Editing an antibody Fv against an Alternaria cyanovirin-N domain protein

The surface covered by the binder was one face of a helix and a neighbouring loop on a cyanovirin-N domain-containing protein from Alternaria sect. Alternaria. The binder was an antibody Fv, with its light chain mostly over the helix and its heavy chain mostly over the loop. All structures and effects on binding described here were computed, not measured.

Target sequence: MKLHFAISCLAIATTTQAASYWCKCTGGSDVDIAGITYSCCSNGVSIPNKGTLTGQFFNKHKDCVVDAGSPLDVTSNSFANCCRGDPRAKLNGAQCNPN

Starting design: VH: QVQLQESGPGLVKPSETLSLTCAVSGYSSSDDRVWGWIRQPPGKGLEWIGSINDSGRTLYNPSLKSRVTISVDTSKNQFSLKLSSVTAADTAVYYCAGERLSEYSFDNWGQGTLVTVSS VL: QSVLTQPPSVSAAPGQKVTISCSGSSSFEFFFYVSWYQQLPGTAPKKLIYDNKPSSSGIPDRFSGSKSGTSATLGITGLQTGDEADYYCGTVDFRMRFVFGGGTKLEIK

Predicted structure:
């Protein structure tokens, strides 16, 4: 009788660690994009059924790093809604990319 | 050349609604503009009340947001301010002003109108 | 207290120069353009400075702006008695409010 207690490879893939998204407003001037991306990042964007998501703004690339706690399309749309919210700028959305 | 002129009652009783209109002339719709209301209590500084674009989208000073309504009537080239539940602290000169999109500054100002809140 | 701090007053003689400061609490408060407004006695404010330079061709080059870190500065050279006015800085803060400084009275003595 062969007893294979394979010690299952306990490579518990820590790949479930939250990935980040890099988000940026689109469709306006450099000042519009940088300033409103910073504002949305710092004050937070409303995620449906999850409340407010804030991130860390990186001035070098003028984008916002947020936790990937929600699907990319949900996060991107929520960020886009924030970007389009200011009547003083003509921003048309956002682009979020996974790390 | 854009020109702005405030109009409305100069005296409002406490607890009532302050209502002002700004008439705009010399405006070209190709310029994409934003319209704002700013006030200045006598002897004091400037306070932004809120802004509105031609599509009716608004942004208000959070300290006033519960009492403020700004609206636009593009058919008349006018925008308006309503401030409800006024007190003596709302006594000020009220200015309407214009901003160019993405400039974040007020480049054309009306002459201002004093509104006094008094019994 | 105001988000943007200006000295209450400054004074100088005709022909001299003066600077008026406008200070925020963090460098990101000046992430947008800083504008400067002149308010002559009994009149509406007038935009002088946009993006650190005279806002239109009618504004003399002796008016200038700069910003660095948490501070913005209005510079006025060749002072004239007609420059006696209140001066306000303005910008959009990170909460997207338009904010004015408290104002600075320039006296020409």
């Amino acid at each position: 009788m062969k007893l294979h207690f394979a010690i299952s490879c306990l490579a518990i893939a820590t790949t479930t660690q939250a990935a980040s998204y890099w988000c940026k407003c689109t469709g306006g001037s450099d000042v519009d994009i940088a300033g409103i991306t910073y504002s949305c990042c710092s004050n937070g964007v409303s995620i449906p059924n999850k409340g407010t998501l804030t991130g860390q703004f990186f001035n070098k690339h003028k984008d916002c790093v947020v936790d990937a706690g929600s699907p990319l399309d949900v996060t991107s749309n929520s960020f886009a809604n924030c970007c389009r919210g200011d009547p003083r700028a003509k921003l048309n959305g956002a682009q979020c990319n996974p790390n | 050349q854009v020109q702005l002129q405030e109009s409305g009652p100069g005296l409002v009783k406490p607890s009532e609604t302050l209502s002002l209109t700004c008439a705009v002339s010399g405006y070209s719709s190709s310029d994409d503009r934003v319209w704002g209301w700013i006030r200045q209590p006598p002897g004091k500084g400037l306070e932004w009340i809120g802004s509105i674009n031609d599509s009716g989208r608004t942004l208000y000073n959070p300290s006033l947001k519960s009492r403020v309504t700004i609206s636009v009537d593009t058919s008349k080239n006018q925008f308006s301010l309503k401030l409800s539940s006024v007190t003596a602290a709302d006594t000020a000169v009220y200015y309407c002003a214009g901003e160019r999109l993405s400039e974040y500054s007020f480049d054309n100002w009306g002459q201002g109108t004093l509104v006094t809140v008094s019994s | 207290q105001s988000v943007l701090t200006q000295p209450p007053s400054v004074s100088a003689a005709p022909g001299q120069k003066v600077t008026i400061s406008c200070s925020g609490s963090s460098s990101f408060e000046f992430f947008f353009y800083v504008s400067w407004y002149q308010q002559l006695p009994g009149t509406a404010p007038k935009k002088l400075i946009y993006d650190n330079k005279p806002s239109s061709s009618g504004i003399p080059d002796r008016f200038s702006g700069s910003k660095s870190g948490t501070s913005a500065t209005l510079g006025i050279t060749g002072l004239q008695t007609g420059d006696e006015a209140d001066y306000y800085c303005g910008t959009v803060d990170f909460r997207m409010r338009f904010v004015f400084g408290g104002g600075t009275k320039l006296e020409i003595k």

Numbering runs sequentially along each chain, without an antibody scheme. Binder residues are marked heavy or light, and all others belong to the target.

The first mutant carried light F94->K in CDR-L3. The phenylalanine lay against target Y38 and N43, with backbone hydrogen bonds to S39 and N43. The variant was predicted to bind more strongly than the starting design and became the running best. Lysine kept those bonds and the Y38 contact, while heavy N53 gained a hydrogen bond to the P87 backbone. Its aliphatic stem apparently made a ring unnecessary here.

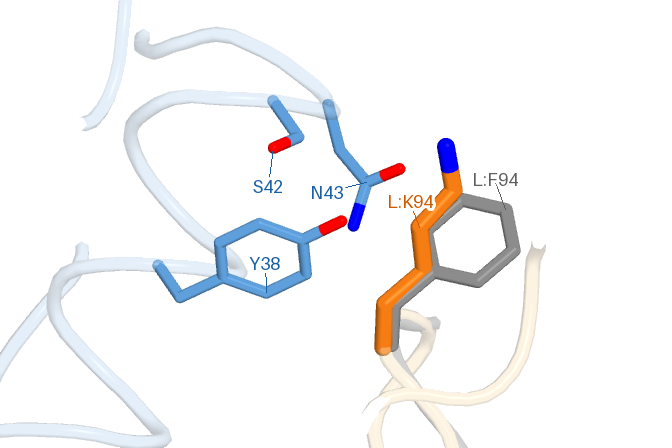
Light F94->K beside target Y38, S42 and N43, with the old side chain gray, the new one orange and target residues blue. Here and below, any dashes link polar atoms that lie close in one sampled model; the discussion ignores those that don't recur across predictions.

Heavy V34->W changed a CDR-H1 valine that touched target R88. With this edit, recognition of the target was expected to deteriorate sharply. No reliable binding arrangement emerged, perhaps because the indole ring was too large for the space beside R88.

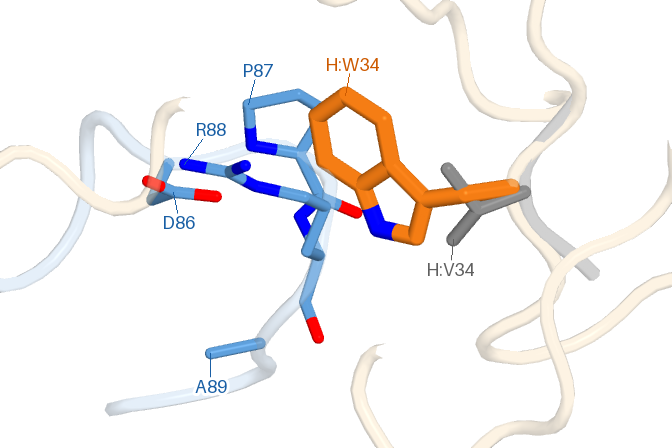
Heavy V34->W laid onto the earlier design's pose, with target D86, P87, R88 and A89.

Heavy L59->F came with light F31->Y. The CDR-H2 leucine rested on target P87, and the CDR-L1 phenylalanine on A34, G35, Y38 and F57. With both edits, the modelled binder held the target far more loosely and could not be placed with confidence. Either larger side chain might have crowded its site.

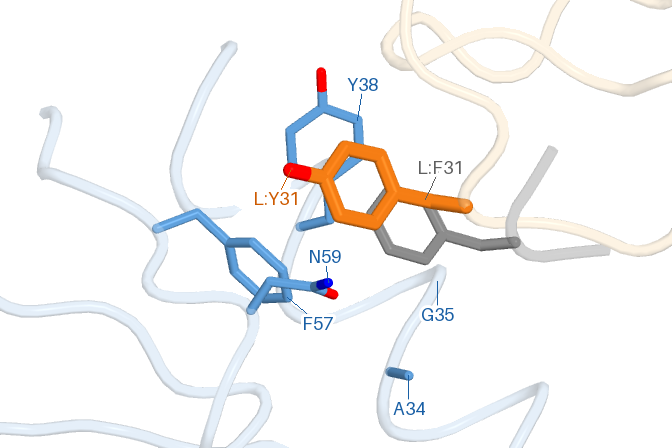
Light F31->Y with target A34, G35, Y38, F57 and N59.

Heavy L59->I changed the same leucine over target P87. Following this edit, the target was predicted to be bound better than by the running best, and the edit was kept. Isoleucine reached R88 as well as P87, and heavy S51 also met R88, although heavy N53 lost its hydrogen bond. Branching nearer the backbone probably suited the shape of this loop.

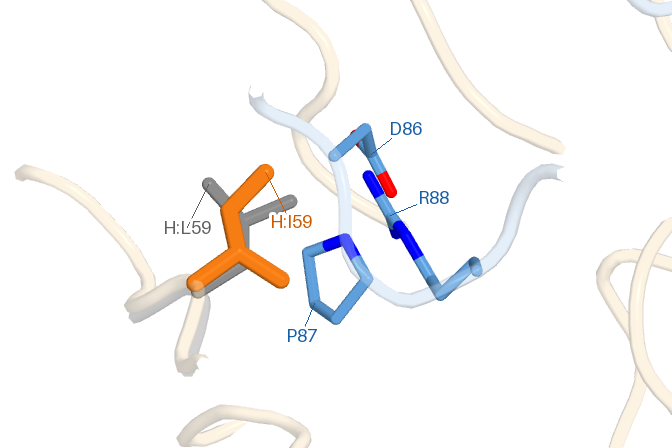
Heavy L59->I with target D86, P87 and R88.

Heavy R100->K altered a CDR-H3 residue with no lasting target contact. It was computed to be a wash and was not kept. Lysine did not engage the target either, so exchanging these positive side chains presumably changed little.

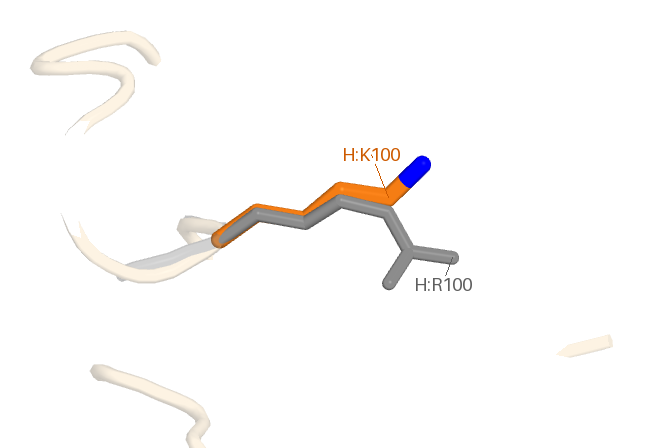
Heavy R100->K, with no target residue near enough to draw.

The next mutant combined heavy R100->E with light Y33->P, light R95->N and light M96->L. Heavy R100 stood clear of the target, light Y33 touched V31, and light R95 grazed S39 and N43. Light M96 lay against I36, S39 and D86, with a backbone hydrogen bond to R88. The variant showed stronger predicted binding than the running best, and all four edits were carried forward. Asparagine formed a hydrogen bond to N43, proline and leucine preserved the earlier contacts, and glutamate made none. Light E29 also met Y38. The short amide plausibly suited N43, but no edit could be credited alone.

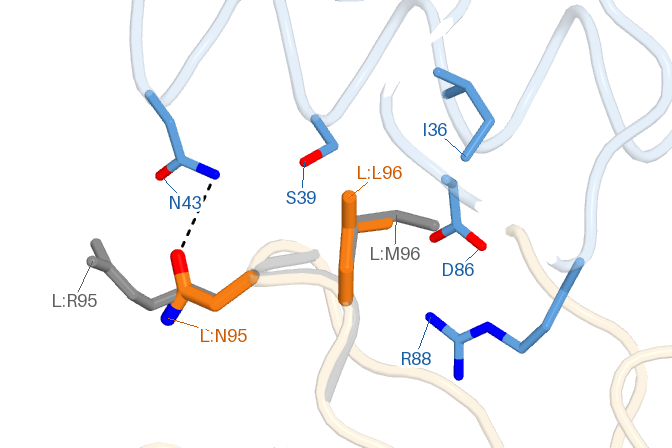
Light M96->L and light R95->N with target I36, S39, N43, D86 and R88.

Heavy I59->R and heavy L101->D replaced the isoleucine on target P87 and R88 and a CDR-H3 leucine on R88 and K90. Recognition was predicted to deteriorate greatly, and the complex had no dependable structure. Although aspartate can pair with basic residues, this loop may have needed nonpolar cover for its proline ring and long side-chain stems. Either edit could have been responsible.

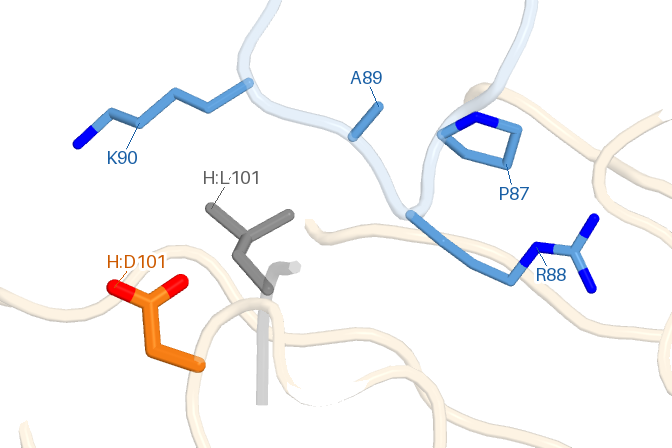
Heavy L101->D laid onto the earlier design's pose, with target P87, R88, A89 and K90.

Heavy Y104->Q changed a CDR-H3 tyrosine that contacted target V31, R88 and A89 and hydrogen-bonded to target D32. Once it was made, the modelled binder bound much more loosely. Glutamine kept the hydrogen bond but none of the packing, and heavy S102 lost its bonds to target D32 and R88. The ring probably both filled the space between helix and loop and steadied CDR-H3.

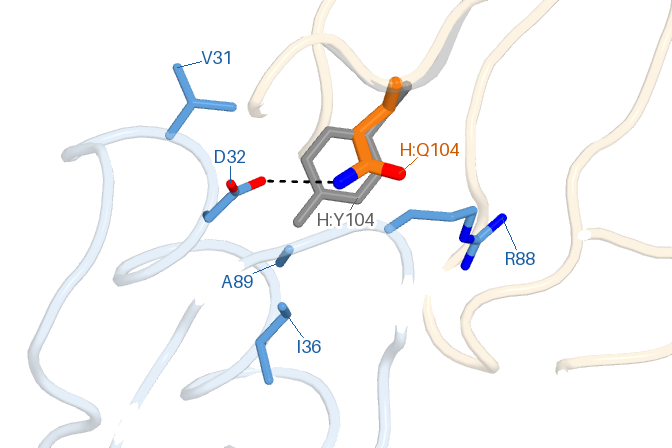
Heavy Y104->Q with target V31, D32, I36, R88 and A89.

Heavy V34->I and heavy Y104->E changed the valine beside target R88 and that same bridging tyrosine. The target was expected to be bound far worse than by the running best, and no convincing complex formed. Losing the ring and placing an acid near target D32 offered a likely explanation, though the isoleucine may have contributed.

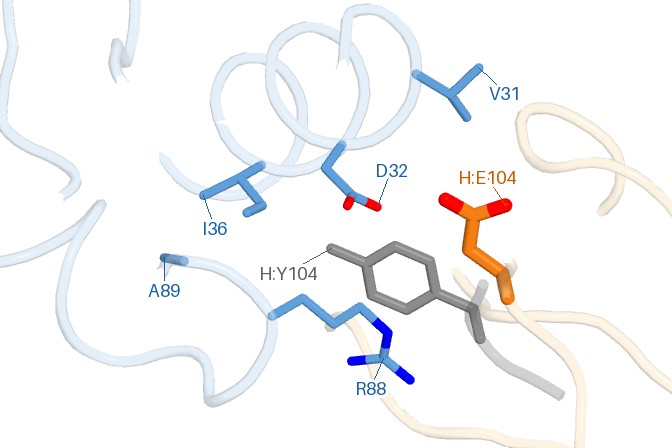
Heavy Y104->E with target V31, D32, I36, R88 and A89.

Heavy N53->Y replaced a CDR-H2 asparagine that sat against target P87. It was predicted to be a major setback. The binder's placement became uncertain, possibly because there was no room for a ring so close to the loop.

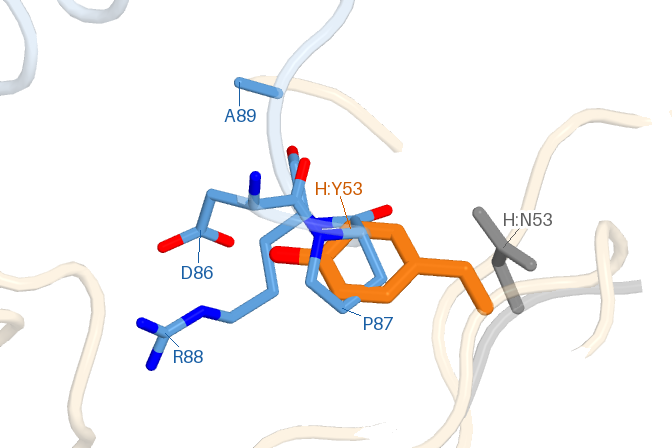
Heavy N53->Y laid onto the earlier design's pose, with target D86, P87, R88 and A89.

Light F32->Y was paired with light L96->Q. The phenylalanine covered target G35 and I36, while the leucine touched I36, S39 and D86 and had a backbone bond to R88. The variant showed weaker computed binding than the running best. Tyrosine stayed on G35, and glutamine kept S39 and R88 while hydrogen-bonding to D86, but neither reached I36. The added bond apparently did not repay the lost hydrophobic contact.

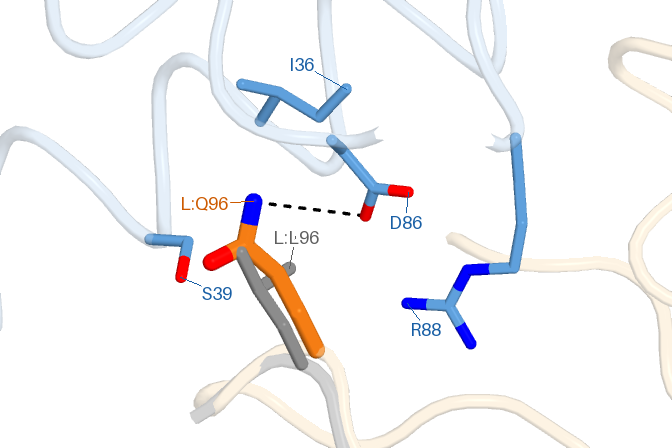
Light L96->Q with target I36, S39, D86 and R88.

Light L96->Q then appeared with light N95->L, which replaced the asparagine bonded to target N43. With these edits, recognition was expected to deteriorate. Glutamine again bonded to D86 and left I36. Light L95 merely touched N43, and light K94 lost its backbone bond to that residue. The two mutants together suggested a preference for a nonpolar residue at light 96, although glutamine was never tested alone.

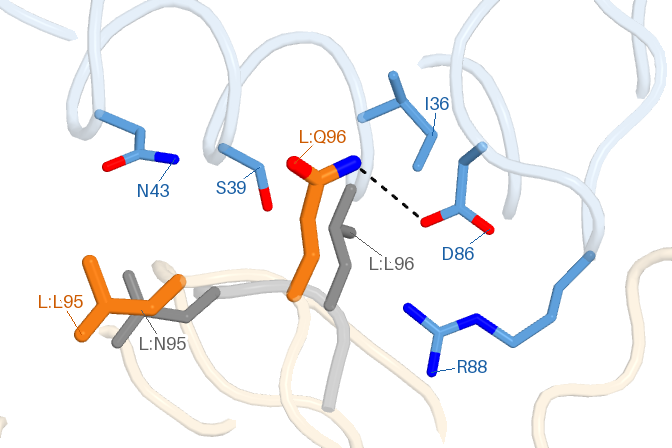
Light L96->Q and light N95->L with target I36, S39, N43, D86 and R88.

Light F32->I changed only the phenylalanine over target G35 and I36. With isoleucine in place, the binder was predicted to hold the target far more loosely. The new side chain met V31 and G35 but missed I36, and light V92 lost touch with R88. A flat ring probably fitted this part of the helix better than a short, branched chain.

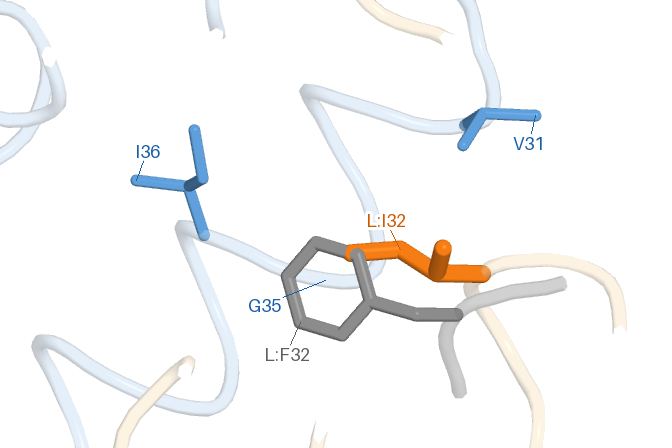
Light F32->I with target V31, G35 and I36.

Light F30->Q and light R97->T altered residues in CDR-L1 and CDR-L3 that had no consistent target contact. Following these edits, the target was computed to be bound better than by the running best, and both were kept. Neither new residue engaged the target, but light F31 spread onto A34, G35 and K62, while light P33 left V31 and light V92 left R88. The benefit may have come indirectly through loop shape, and could not be assigned to either edit.

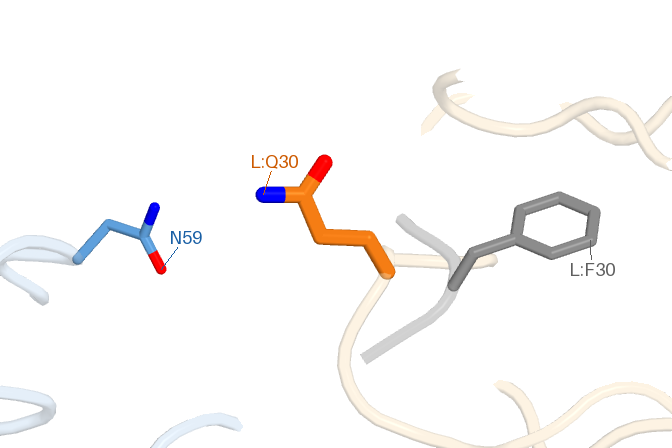
Light F30->Q with target N59.

Heavy R57->K and heavy L101->P were combined with light F31->L and light F32->L. The arginine had touched target G85 and P87, and the leucine R88, A89 and K90. Light F31 had spanned A34, G35, Y38, F57, N59 and K62, with light F32 on G35. The combination was a large predicted setback. Lysine added a hydrogen bond to the R84 backbone and light L32 added V31, but proline retained only K90, and light L31 only Y38 and F57. Reduced packing by both chains probably outweighed the gains.

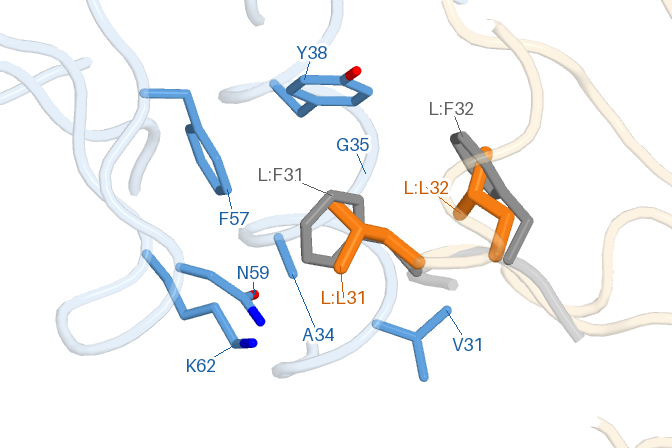
Light F31->L and light F32->L with target V31, A34, G35, Y38, F57, N59 and K62.

Another mutant joined heavy V34->I and heavy R57->D to light F31->P and light K94->R. The old heavy residues touched target R88, G85 and P87, light F31 covered the patch around Y38 and F57, and light K94 met Y38, S39 and N43. The variant showed far weaker predicted binding than the running best. Isoleucine kept R88 and arginine added S42, but aspartate lost G85, and proline held only A34, Y38 and F57. The smaller footprint was a plausible cause, though the edits could not be separated.

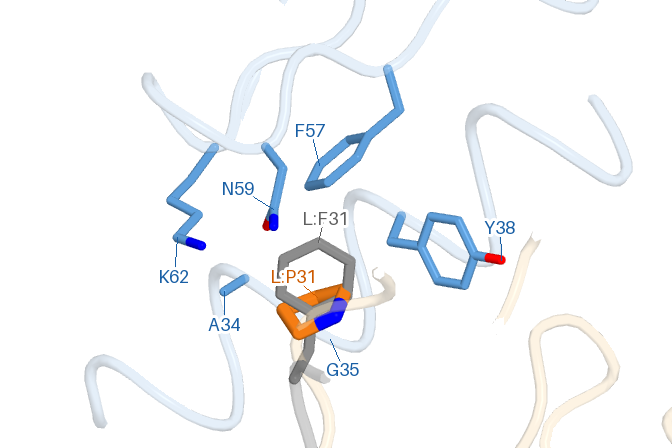
Light F31->P with target A34, G35, Y38, F57, N59 and K62.

Heavy T58->P came with heavy S102->R. The threonine only brushed target P87, whereas the serine hydrogen-bonded to target D32 and, backbone to backbone, to R88. Recognition was predicted to deteriorate markedly. Proline remained peripheral, while arginine kept the R88 bond, formed a salt bridge with target D32 and bonded to the G27 and A89 backbones. Heavy Y104 lost V31 and light E29 lost Y38, but the contacts did not readily explain so large a decline.

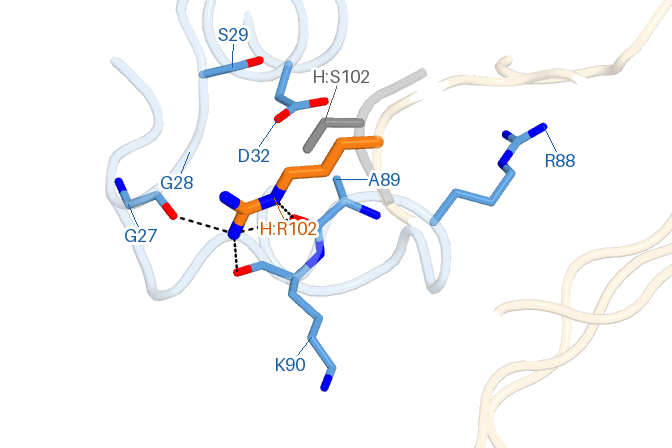
Heavy S102->R with target G27, G28, S29, D32, R88, A89 and K90.

Heavy S102->K and light F31->Y changed that same serine and the phenylalanine centred on target Y38 and F57. With both in place, the modelled binder bound far more loosely. Lysine only skimmed target S29, D32 and R88, without the serine's hydrogen bonds, and tyrosine kept just Y38, F57 and N59. Both sites may have lacked room for a larger residue.

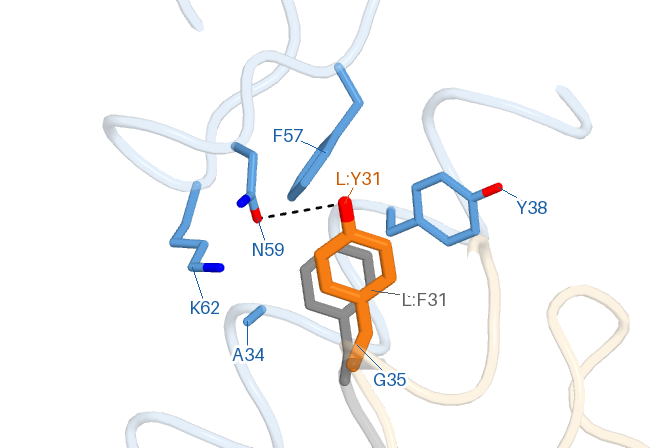
Light F31->Y with target A34, G35, Y38, F57, N59 and K62.

The best design overall was the one completed by light F30->Q and light R97->T. It also carried heavy L59->I, heavy R100->E, light Y33->P, light F94->K, light R95->N and light M96->L. It was predicted to bind far better than the starting design, and its interface was modelled with confidence.

Final design: VH: QVQLQESGPGLVKPSETLSLTCAVSGYSSSDDRVWGWIRQPPGKGLEWIGSINDSGRTIYNPSLKSRVTISVDTSKNQFSLKLSSVTAADTAVYYCAGEELSEYSFDNWGQGTLVTVSS VL: QSVLTQPPSVSAAPGQKVTISCSGSSSFEQFFPVSWYQQLPGTAPKKLIYDNKPSSSGIPDRFSGSKSGTSATLGITGLQTGDEADYYCGTVDKNLTFVFGGGTKLEIK

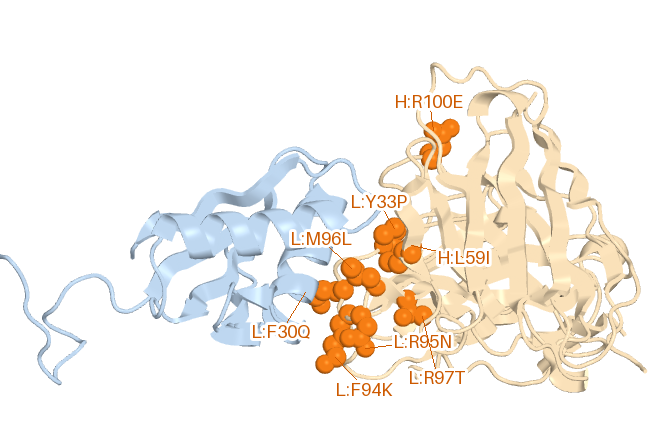
The whole final complex, with the target pale blue, the binder pale orange and side chains that differ from the start as orange spheres.

On the target loop around P87 and R88, the predictions favored close packing by modestly sized side chains: heavy V34, heavy N53, heavy I59 and heavy L101. Between loop and helix, they favored the ring of heavy Y104 and the small hydroxyl side chain of heavy S102, both bonded to target D32. Along the helix, they favored phenylalanines at light 31 and light 32, a nonpolar residue such as leucine at light 96 against I36, and hydrogen bonds to S39 and N43. These came from the backbone at light 94, where lysine was preferred to phenylalanine, and from light N95.

The predictions argued against adding aromatic bulk beside P87 and R88, or removing the rings of heavy Y104 and light F32. Less directly, since the evidence came from combined edits, they disfavored replacing light F31 or heavy L101, putting a long basic residue at heavy 102, or making light 96 polar. Extra hydrogen bonds or a salt bridge did not ensure better predicted binding, particularly when packing was lost along the way.